Scientist: How does a binder satisfy an exposed strand edge, which needs backbone hydrogen bonds, while covering hydrophobic side chains bordered by charges? That is the problem on this type II toxin-antitoxin system RelE/ParE family toxin from Legionella gresilensis.

The target is: MNDINKLITVVETAEFIKQASKFMSDETRREFIDYIAASPCSGDLITGTGGVRKVRWASDPAKGKSGGSRVIYFYHNDNMPLFLFTAYSKATRENISQSERNALKMVVKQLVDIYRSDNND

The starting 82-residue minibinder is: MKKKLSKEAKELEEEAKEYGLNVYFFPGMDSPEELKKFKKFLKRYVKPKDSKDFKNSINDDLGRAERLDFLAKSLSKKGEKE

This is the structural model for those sequences.
């Protein structure tokens, strides 16, 4: 379990940047990054993904969005960065299919393997 | 005043953008070891050659960035039909 005293390195993927910009200001997005870096386990685990989580965050009312958004991210442990995969509004998407969960599991395993194997030496 | 990121961390943040990533290192968490690990990760995150042979590669991590990007785009799309 992670305490809020820890700040993990956060990586935004290109897709997260693209999607979040649709309903988050730069300020709202930076607030989220600070929050999730301090609370990497705050999101709910998505079953069958090997560590992918989703968490709700505020939308920017100035962009005409309300109700909030979901951020999909991967957190393994404090020895590698937390990866922001994407975001979407609640109205856009309800569920992540079993096929998507299986694919996430394979991708995050590969990310972990890359990070570990390159740093053992 | 706040701590500042090292020059190496700032340079690595700029390098990551060439791969389509924004990395946020926090002051005090940008040790030389952390930066070295991330730099090695970026080298393996390089846009891969698209090939069916990729899944058979023993020591080749090419394609991981492409798979991540494809999957992230798939998760973002409205109209998930299942």

Colleague: All structures and binding effects here are computed, not measured. Initially, binder Gly20, Asn22 and Tyr24 pair with the target's backbone at Ala14, Glu12 and Val10, while the binder's second and fourth helices cover hydrophobic surface. Each step is judged against the incumbent, the best design so far.

Scientist: How do glutamate 34 to lysine, alanine 72 to leucine and glycine 79 to serine alter the interaction?

Colleague: They leave it essentially unaltered in the prediction. The larger Leu72 keeps target Glu15 and adds Thr13 and Phe85, without evident benefit. Lys34 only grazes the target, and Ser79 makes no lasting contact.

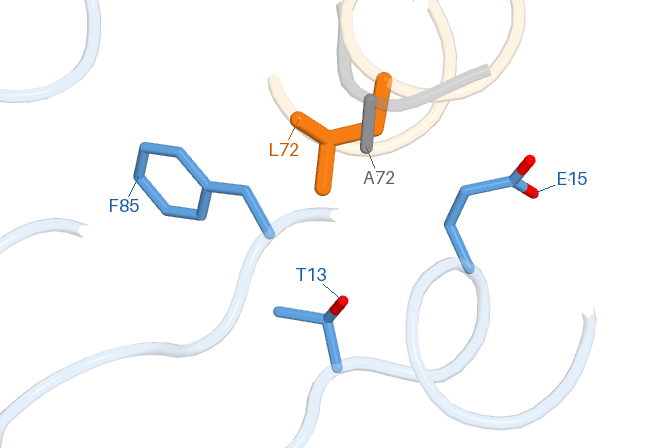
Alanine 72 to leucine beside target Thr13, Glu15 and Phe85, with the old side chain gray, the new orange and target residues blue. The close-ups each come from a single predicted structure, whose polar contacts are dashed; the text counts only contacts that most of the models share.

Scientist: Is binding better or worse with arginine 64 to lysine, arginine 67 to isoleucine and serine 74 to alanine?

Colleague: Neither; predicted binding is about equal. Lys64 leaves target Gln110 and Ile114, and hydrogen bonds to target Gln110 and Arg93 disappear, suggesting these contacts contribute little.

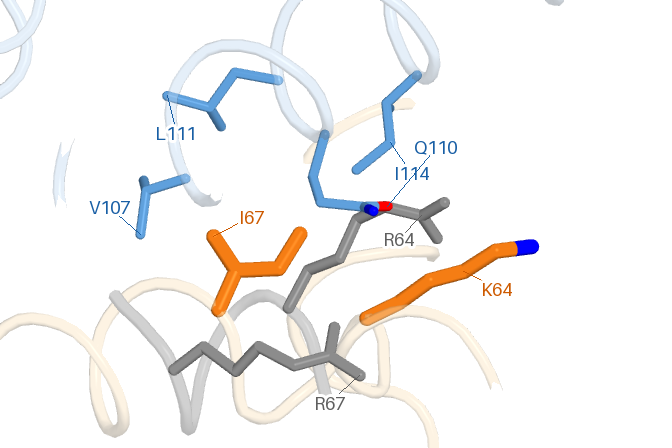
Arginine 67 to isoleucine and arginine 64 to lysine, near target Gln110 and Ile114.

Scientist: How does leucine 21 to alanine with phenylalanine 25 to aspartate stack up?

Colleague: Far behind, with no reliable binding arrangement predicted. The original residues rest on target Val11 and Thr9, flanking the paired strand. Removing their hydrophobic bulk may undermine that pairing.

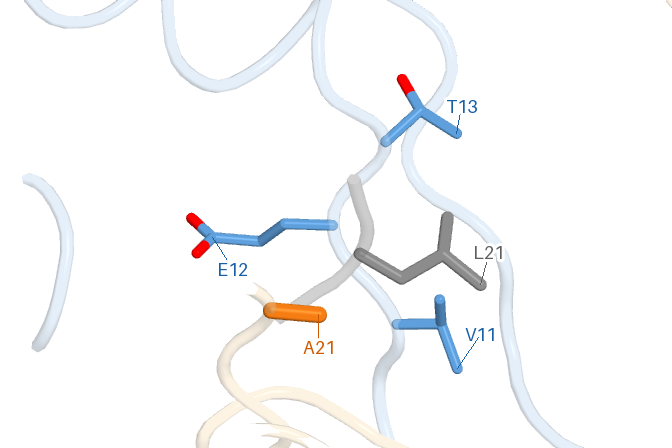
Leucine 21 to alanine, overlaid on the earlier pose, with target Val11, Glu12 and Thr13.

Scientist: What do lysine 37 to glutamate and arginine 44 to leucine do to affinity?

Colleague: Computed affinity holds steady. Position 37 trades target Asn119 for Tyr115, and Leu44 lies against target Ile114 as arginine does. Neither positive charge appears essential.

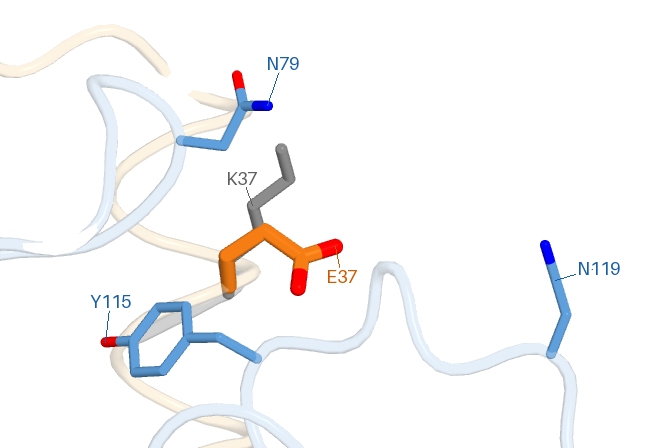
Lysine 37 to glutamate, with target Asn79, Tyr115 and Asn119.

Scientist: Is binding preserved, improved or reduced after leucine 71 to isoleucine and leucine 75 to alanine?

Colleague: Preserved, in the prediction. Both positions release the patch around target Leu104, but the binder shifts and its Ile58 finds target Val107, perhaps compensating.

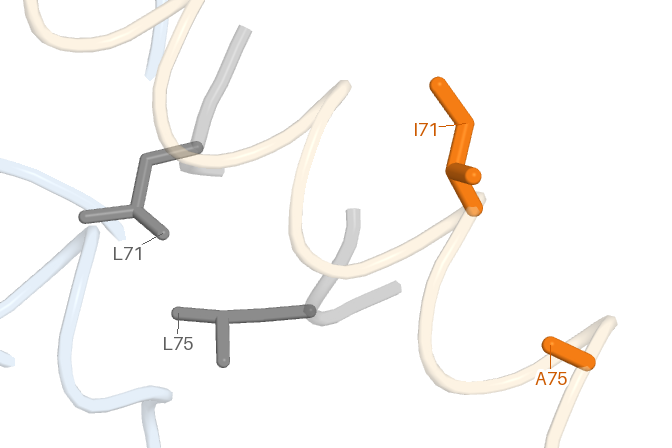
Leucine 75 to alanine and leucine 71 to isoleucine, with the old binder overlaid on the new pose.

Scientist: Would phenylalanine 25 to proline, glutamate 34 to leucine and lysine 40 to leucine tighten or loosen the grip?

Colleague: Loosen it greatly; no dependable complex is predicted. In the incumbent, Phe25 meets target Thr9 and Lys40 meets target Asp118. Proline constrains the backbone and could distort the adjoining strand, though this step doesn't isolate it.

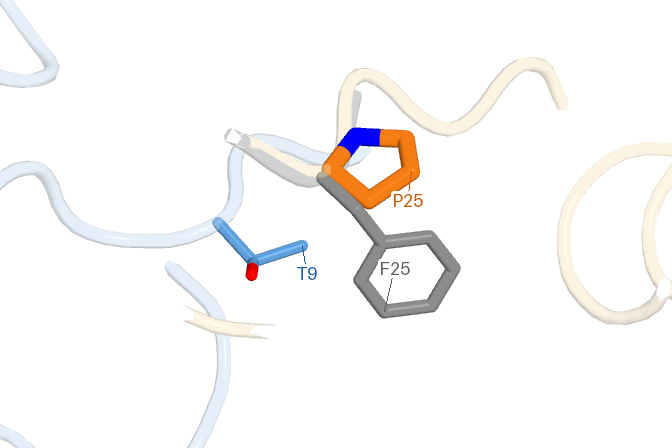
Phenylalanine 25 to proline, beside target Thr9.

Scientist: How do lysine 37 to arginine, arginine 64 to leucine and lysine 81 to asparagine alter the interaction?

Colleague: The modelled interaction is greatly enhanced, and all three carry forward. The binder repositions: position 64 moves from target Gln110 and Ile114 to Thr86 and Glu100, while binder Ile58 settles on target Ala14 and Glu15 and hydrogen-bonds through its backbone to Lys18. Arg37 adds target Tyr115; Asn81 stays free. Leucine, easier to bury than arginine, may favor this seating, but the credit belongs to the set.

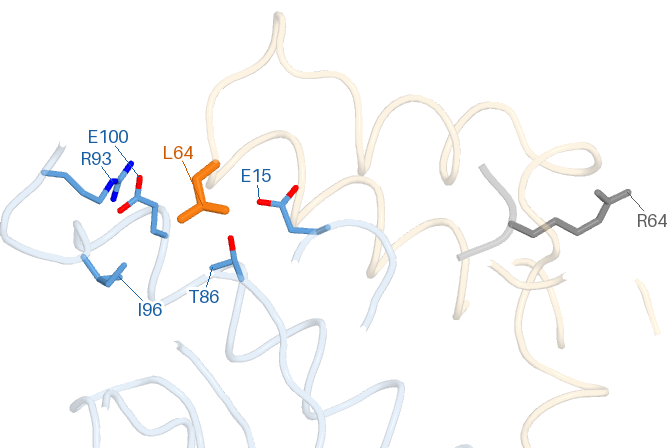
Arginine 64 to leucine near target Thr86 and Glu100, with the old binder overlaid on the new pose.

Scientist: Is binding better or worse with tyrosine 24 to phenylalanine and glutamate 34 to arginine?

Colleague: Worse, as predicted. Phe24 keeps the backbone pairing but lacks the hydroxyl that bonds to target Glu12. Position 34 exchanges its hydrogen bond to target Thr9 for one to Asp78's backbone, and the pose shifts. Either polar loss could matter.

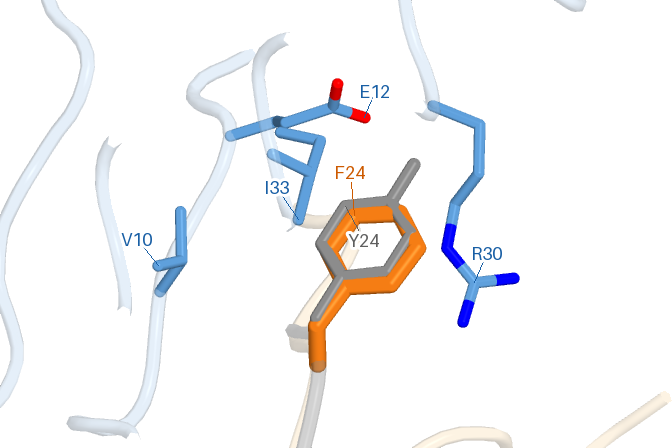
Tyrosine 24 to phenylalanine, with target Val10, Glu12, Arg30 and Ile33.

Scientist: How does lysine 40 to leucine with aspartate 69 to valine compare?

Colleague: Behind the incumbent in predicted binding. Leu40 only brushes target Asp118, Val69 has no stable partner, and binder Ile58 loses its seat as the pose moves. The local contacts don't explain that movement.

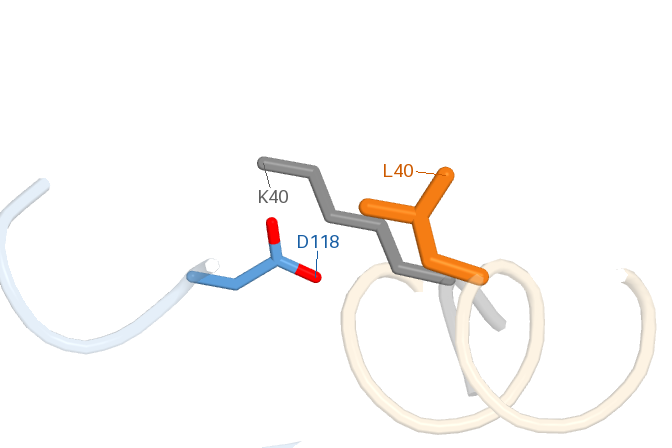
Lysine 40 to leucine, beside target Asp118.

Scientist: What do leucine 21 to alanine and leucine 68 to alanine do to affinity?

Colleague: They sharply lower predicted affinity. Position 21 loses target Val11, and position 68 loses target Ala103 and Leu104. The binder shifts, breaking hydrogen bonds from its Gly20, Tyr24 and Glu34. Alanine is probably too small at one or both sites.

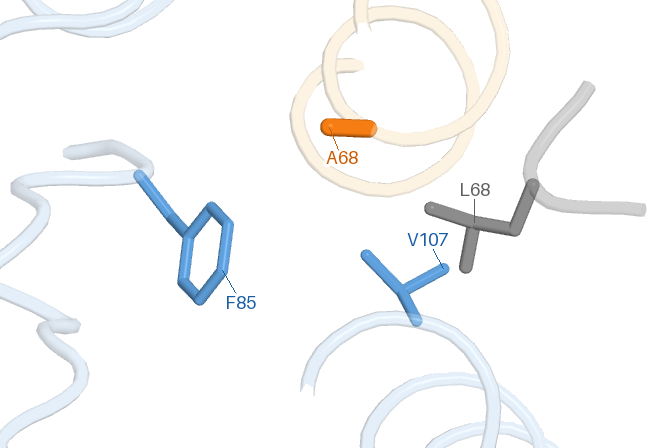
Leucine 68 to alanine near target Phe85 and Val107, with the old binder overlaid on the new pose.

Scientist: Is binding preserved, improved or reduced after methionine 29 to lysine, isoleucine 58 to leucine and leucine 68 to phenylalanine?

Colleague: Predicted binding is preserved, so the incumbent stays. Leu58 reproduces isoleucine's contacts, and Phe68 additionally reaches target Phe85, Thr86 and Val107. Lys29 gives up target Lys6, and binder Glu34 loses its hydrogen bond, possibly offsetting the added packing.

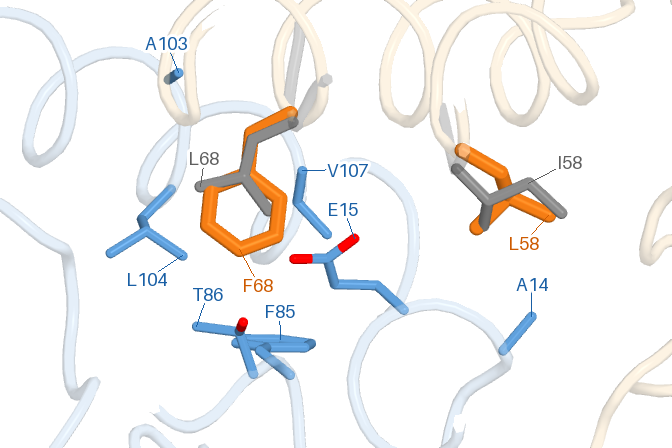
Leucine 68 to phenylalanine and isoleucine 58 to leucine, with target Ala14, Glu15, Phe85 and Leu104.

Scientist: Would lysine 40 to glutamate and arginine 44 to lysine tighten or loosen the grip?

Colleague: Tighten it, in the prediction, and both carry forward. Their own contacts don't explain why: Glu40 sits near the like charge of target Asp118, and Lys44 relinquishes target Ile114 and Ser117. The benefit may be indirect, since binder Tyr45 now covers Ile114 and binder Leu75 gains a backbone hydrogen bond to target Gln110.

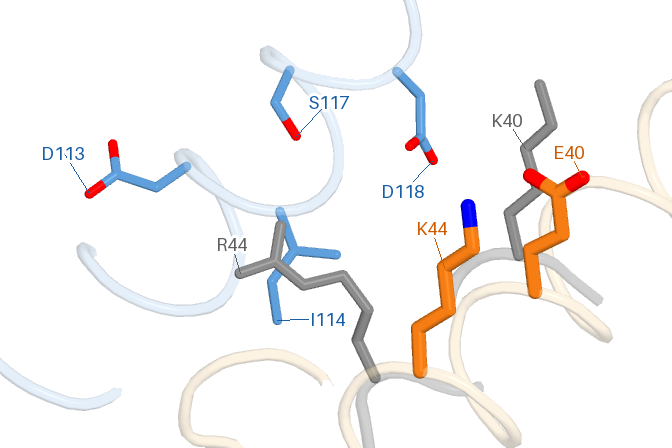
Arginine 44 to lysine and lysine 40 to glutamate, with target Ile114, Ser117 and Asp118.

Scientist: How do phenylalanine 38 to leucine, leucine 64 to alanine and arginine 67 to tryptophan alter the interaction?

Colleague: The computed interaction is greatly diminished. Leu38 loses target Val11, Ala64 leaves target Thr86 and Glu100, and Trp67 meets target Val107 instead of forming arginine's salt bridge with Glu15. The pose shifts, and any of these losses could be responsible.

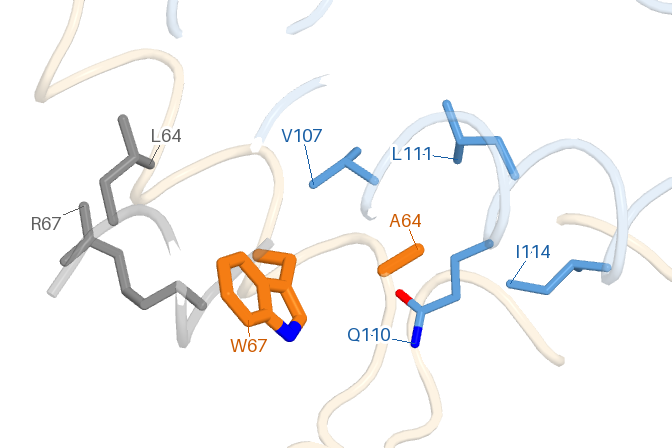
Leucine 64 to alanine and arginine 67 to tryptophan near target Val107 and Gln110, with the old binder overlaid on the new pose.

Scientist: Is binding better or worse with methionine 29 to asparagine and leucine 64 to methionine?

Colleague: About equal in the prediction, so neither is kept. Met64 retains target Thr86 and Glu100 and adds Tyr88 and Arg93, suggesting another sizeable hydrophobic residue serves here. Asn29 swaps packing for a hydrogen bond to target Leu7's backbone.

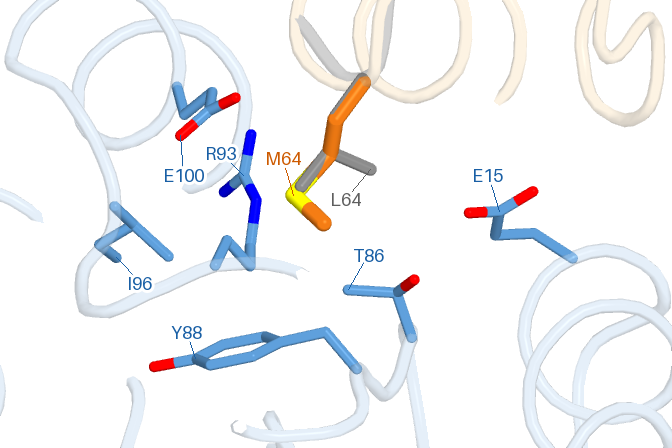
Leucine 64 to methionine, with target Thr86, Tyr88, Arg93 and Glu100.

Scientist: How do aspartate 30 to glutamate, tyrosine 45 to arginine and isoleucine 58 to leucine stack up?

Colleague: Behind in modelled binding. Position 30 has no lasting contact either way, and Leu58 keeps the same partners. Arg45 only skims target Ile114, so losing the aromatic cover there is the likeliest cause.

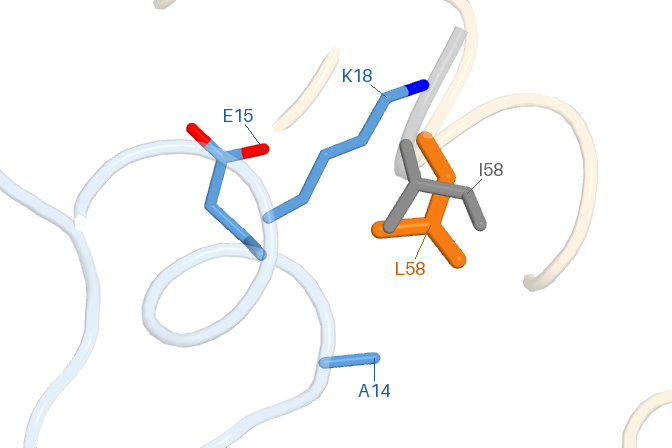
Isoleucine 58 to leucine, with target Ala14, Glu15 and Lys18.

Scientist: What do arginine 37 to lysine, isoleucine 58 to phenylalanine and asparagine 81 to lysine do to affinity?

Colleague: Nothing meaningful to predicted affinity; the incumbent stands. Lys37 hydrogen-bonds to target Asn119 instead of Asn79, and Phe58 still covers target Ala14 and Glu15. Since positions 37 and 81 revert without evident cost, Leu64 probably underlies the earlier large gain.

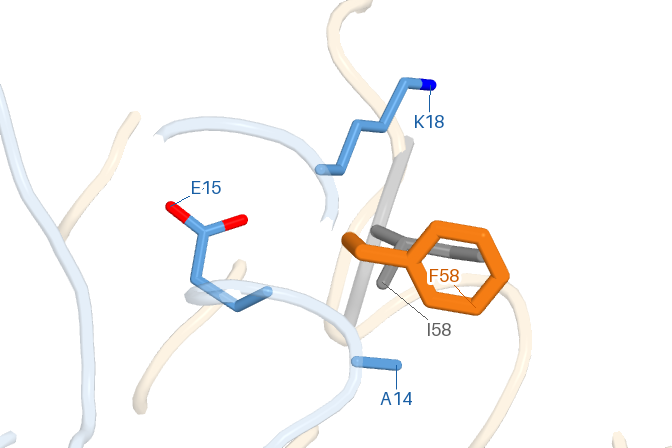
Isoleucine 58 to phenylalanine, with target Ala14, Glu15 and Lys18.

Scientist: Is binding preserved, improved or reduced after methionine 29 to glutamate, aspartate 69 to isoleucine and alanine 72 to glutamine?

Colleague: It is expected to be preserved, and none carries forward. Glu29 still meets target Lys6, and Ile69 stays peripheral. Gln72 adds a hydrogen bond to target Gln110, which may merely replace bonds to water.

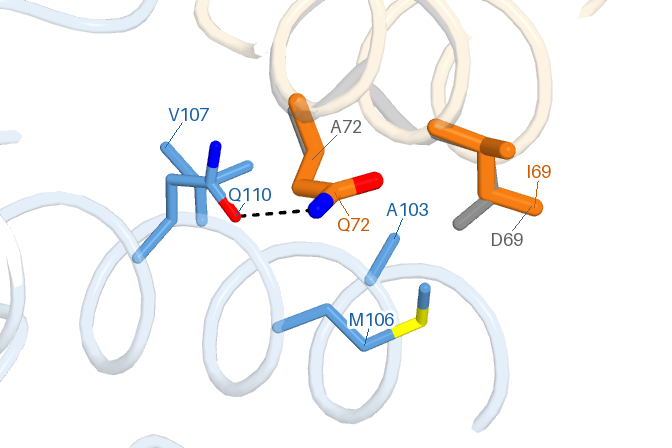
Alanine 72 to glutamine and aspartate 69 to isoleucine, with target Ala103, Met106, Val107 and Gln110.

Scientist: Would arginine 37 to tyrosine, aspartate 60 to alanine and leucine 64 to lysine tighten or loosen the grip?

Colleague: Loosen it greatly, by prediction. Tyr37 keeps target Tyr115 but loses the bond to Asn79. Ala60 forfeits salt bridges with target Lys18 and Lys22, and Lys64 disengages as the pose shifts. Lost charge pairing and lost packing plausibly both contribute.

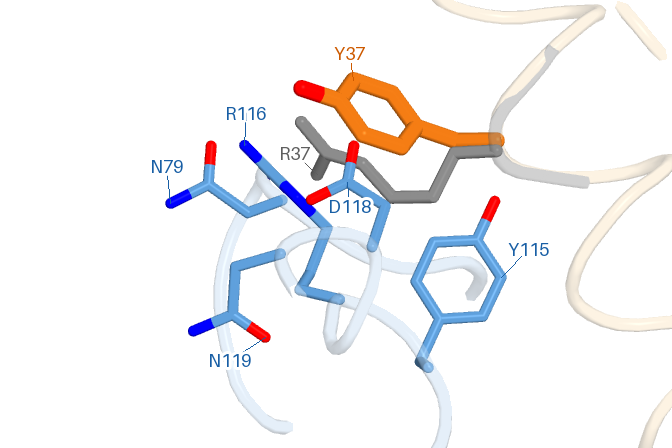
Arginine 37 to tyrosine, with target Asn79, Tyr115 and Asn119.

Scientist: Which design is best overall?

Colleague: The incumbent from step twelve, predicted to bind far better than the start. Its substitutions give Arg37, Glu40, Lys44, Leu64 and Asn81, and its interface is confidently modelled.

Its sequence is: MKKKLSKEAKELEEEAKEYGLNVYFFPGMDSPEELKRFKEFLKKYVKPKDSKDFKNSINDDLGLAERLDFLAKSLSKKGENE

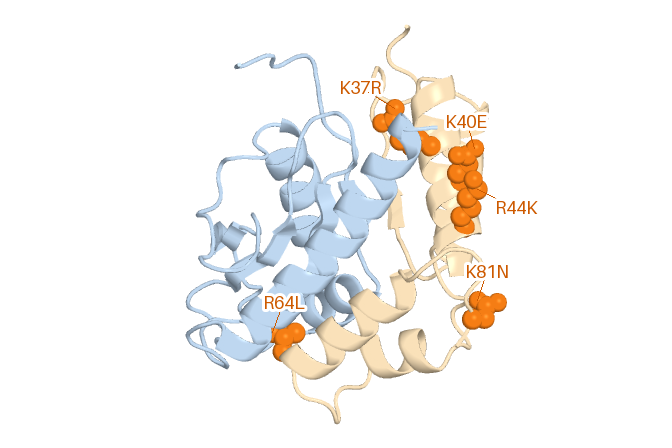
The final complex, with the target pale blue, the binder pale orange and side chains that differ from the start as orange spheres.

Scientist: What does this target want from a binder?

Colleague: The predictions favor a strand paired with the target's edge, with binder Tyr24 bonding to target Glu12 and hydrophobic Leu21 and Phe25 flanking that strand. The binder's aromatic Phe38, Phe41 and Tyr45 cover target Val11, Phe83 and Ile114. They also favor leucine or methionine at binder position 64, bulky hydrophobic residues at 58 and 68, Asp60 facing target Lys18 and Lys22, and Arg67 facing target Glu15.

They disfavor combinations that put alanine at binder positions 21, 60, 64 or 68, aspartate or proline at 25, arginine at 45, or a positive charge at 64. Because substitutions come in groups, these preferences remain inferences. Extra contacts at positions 68 and 72 bring no net predicted gain, so preserving the binder's seating appears to matter more than simply touching more of the target.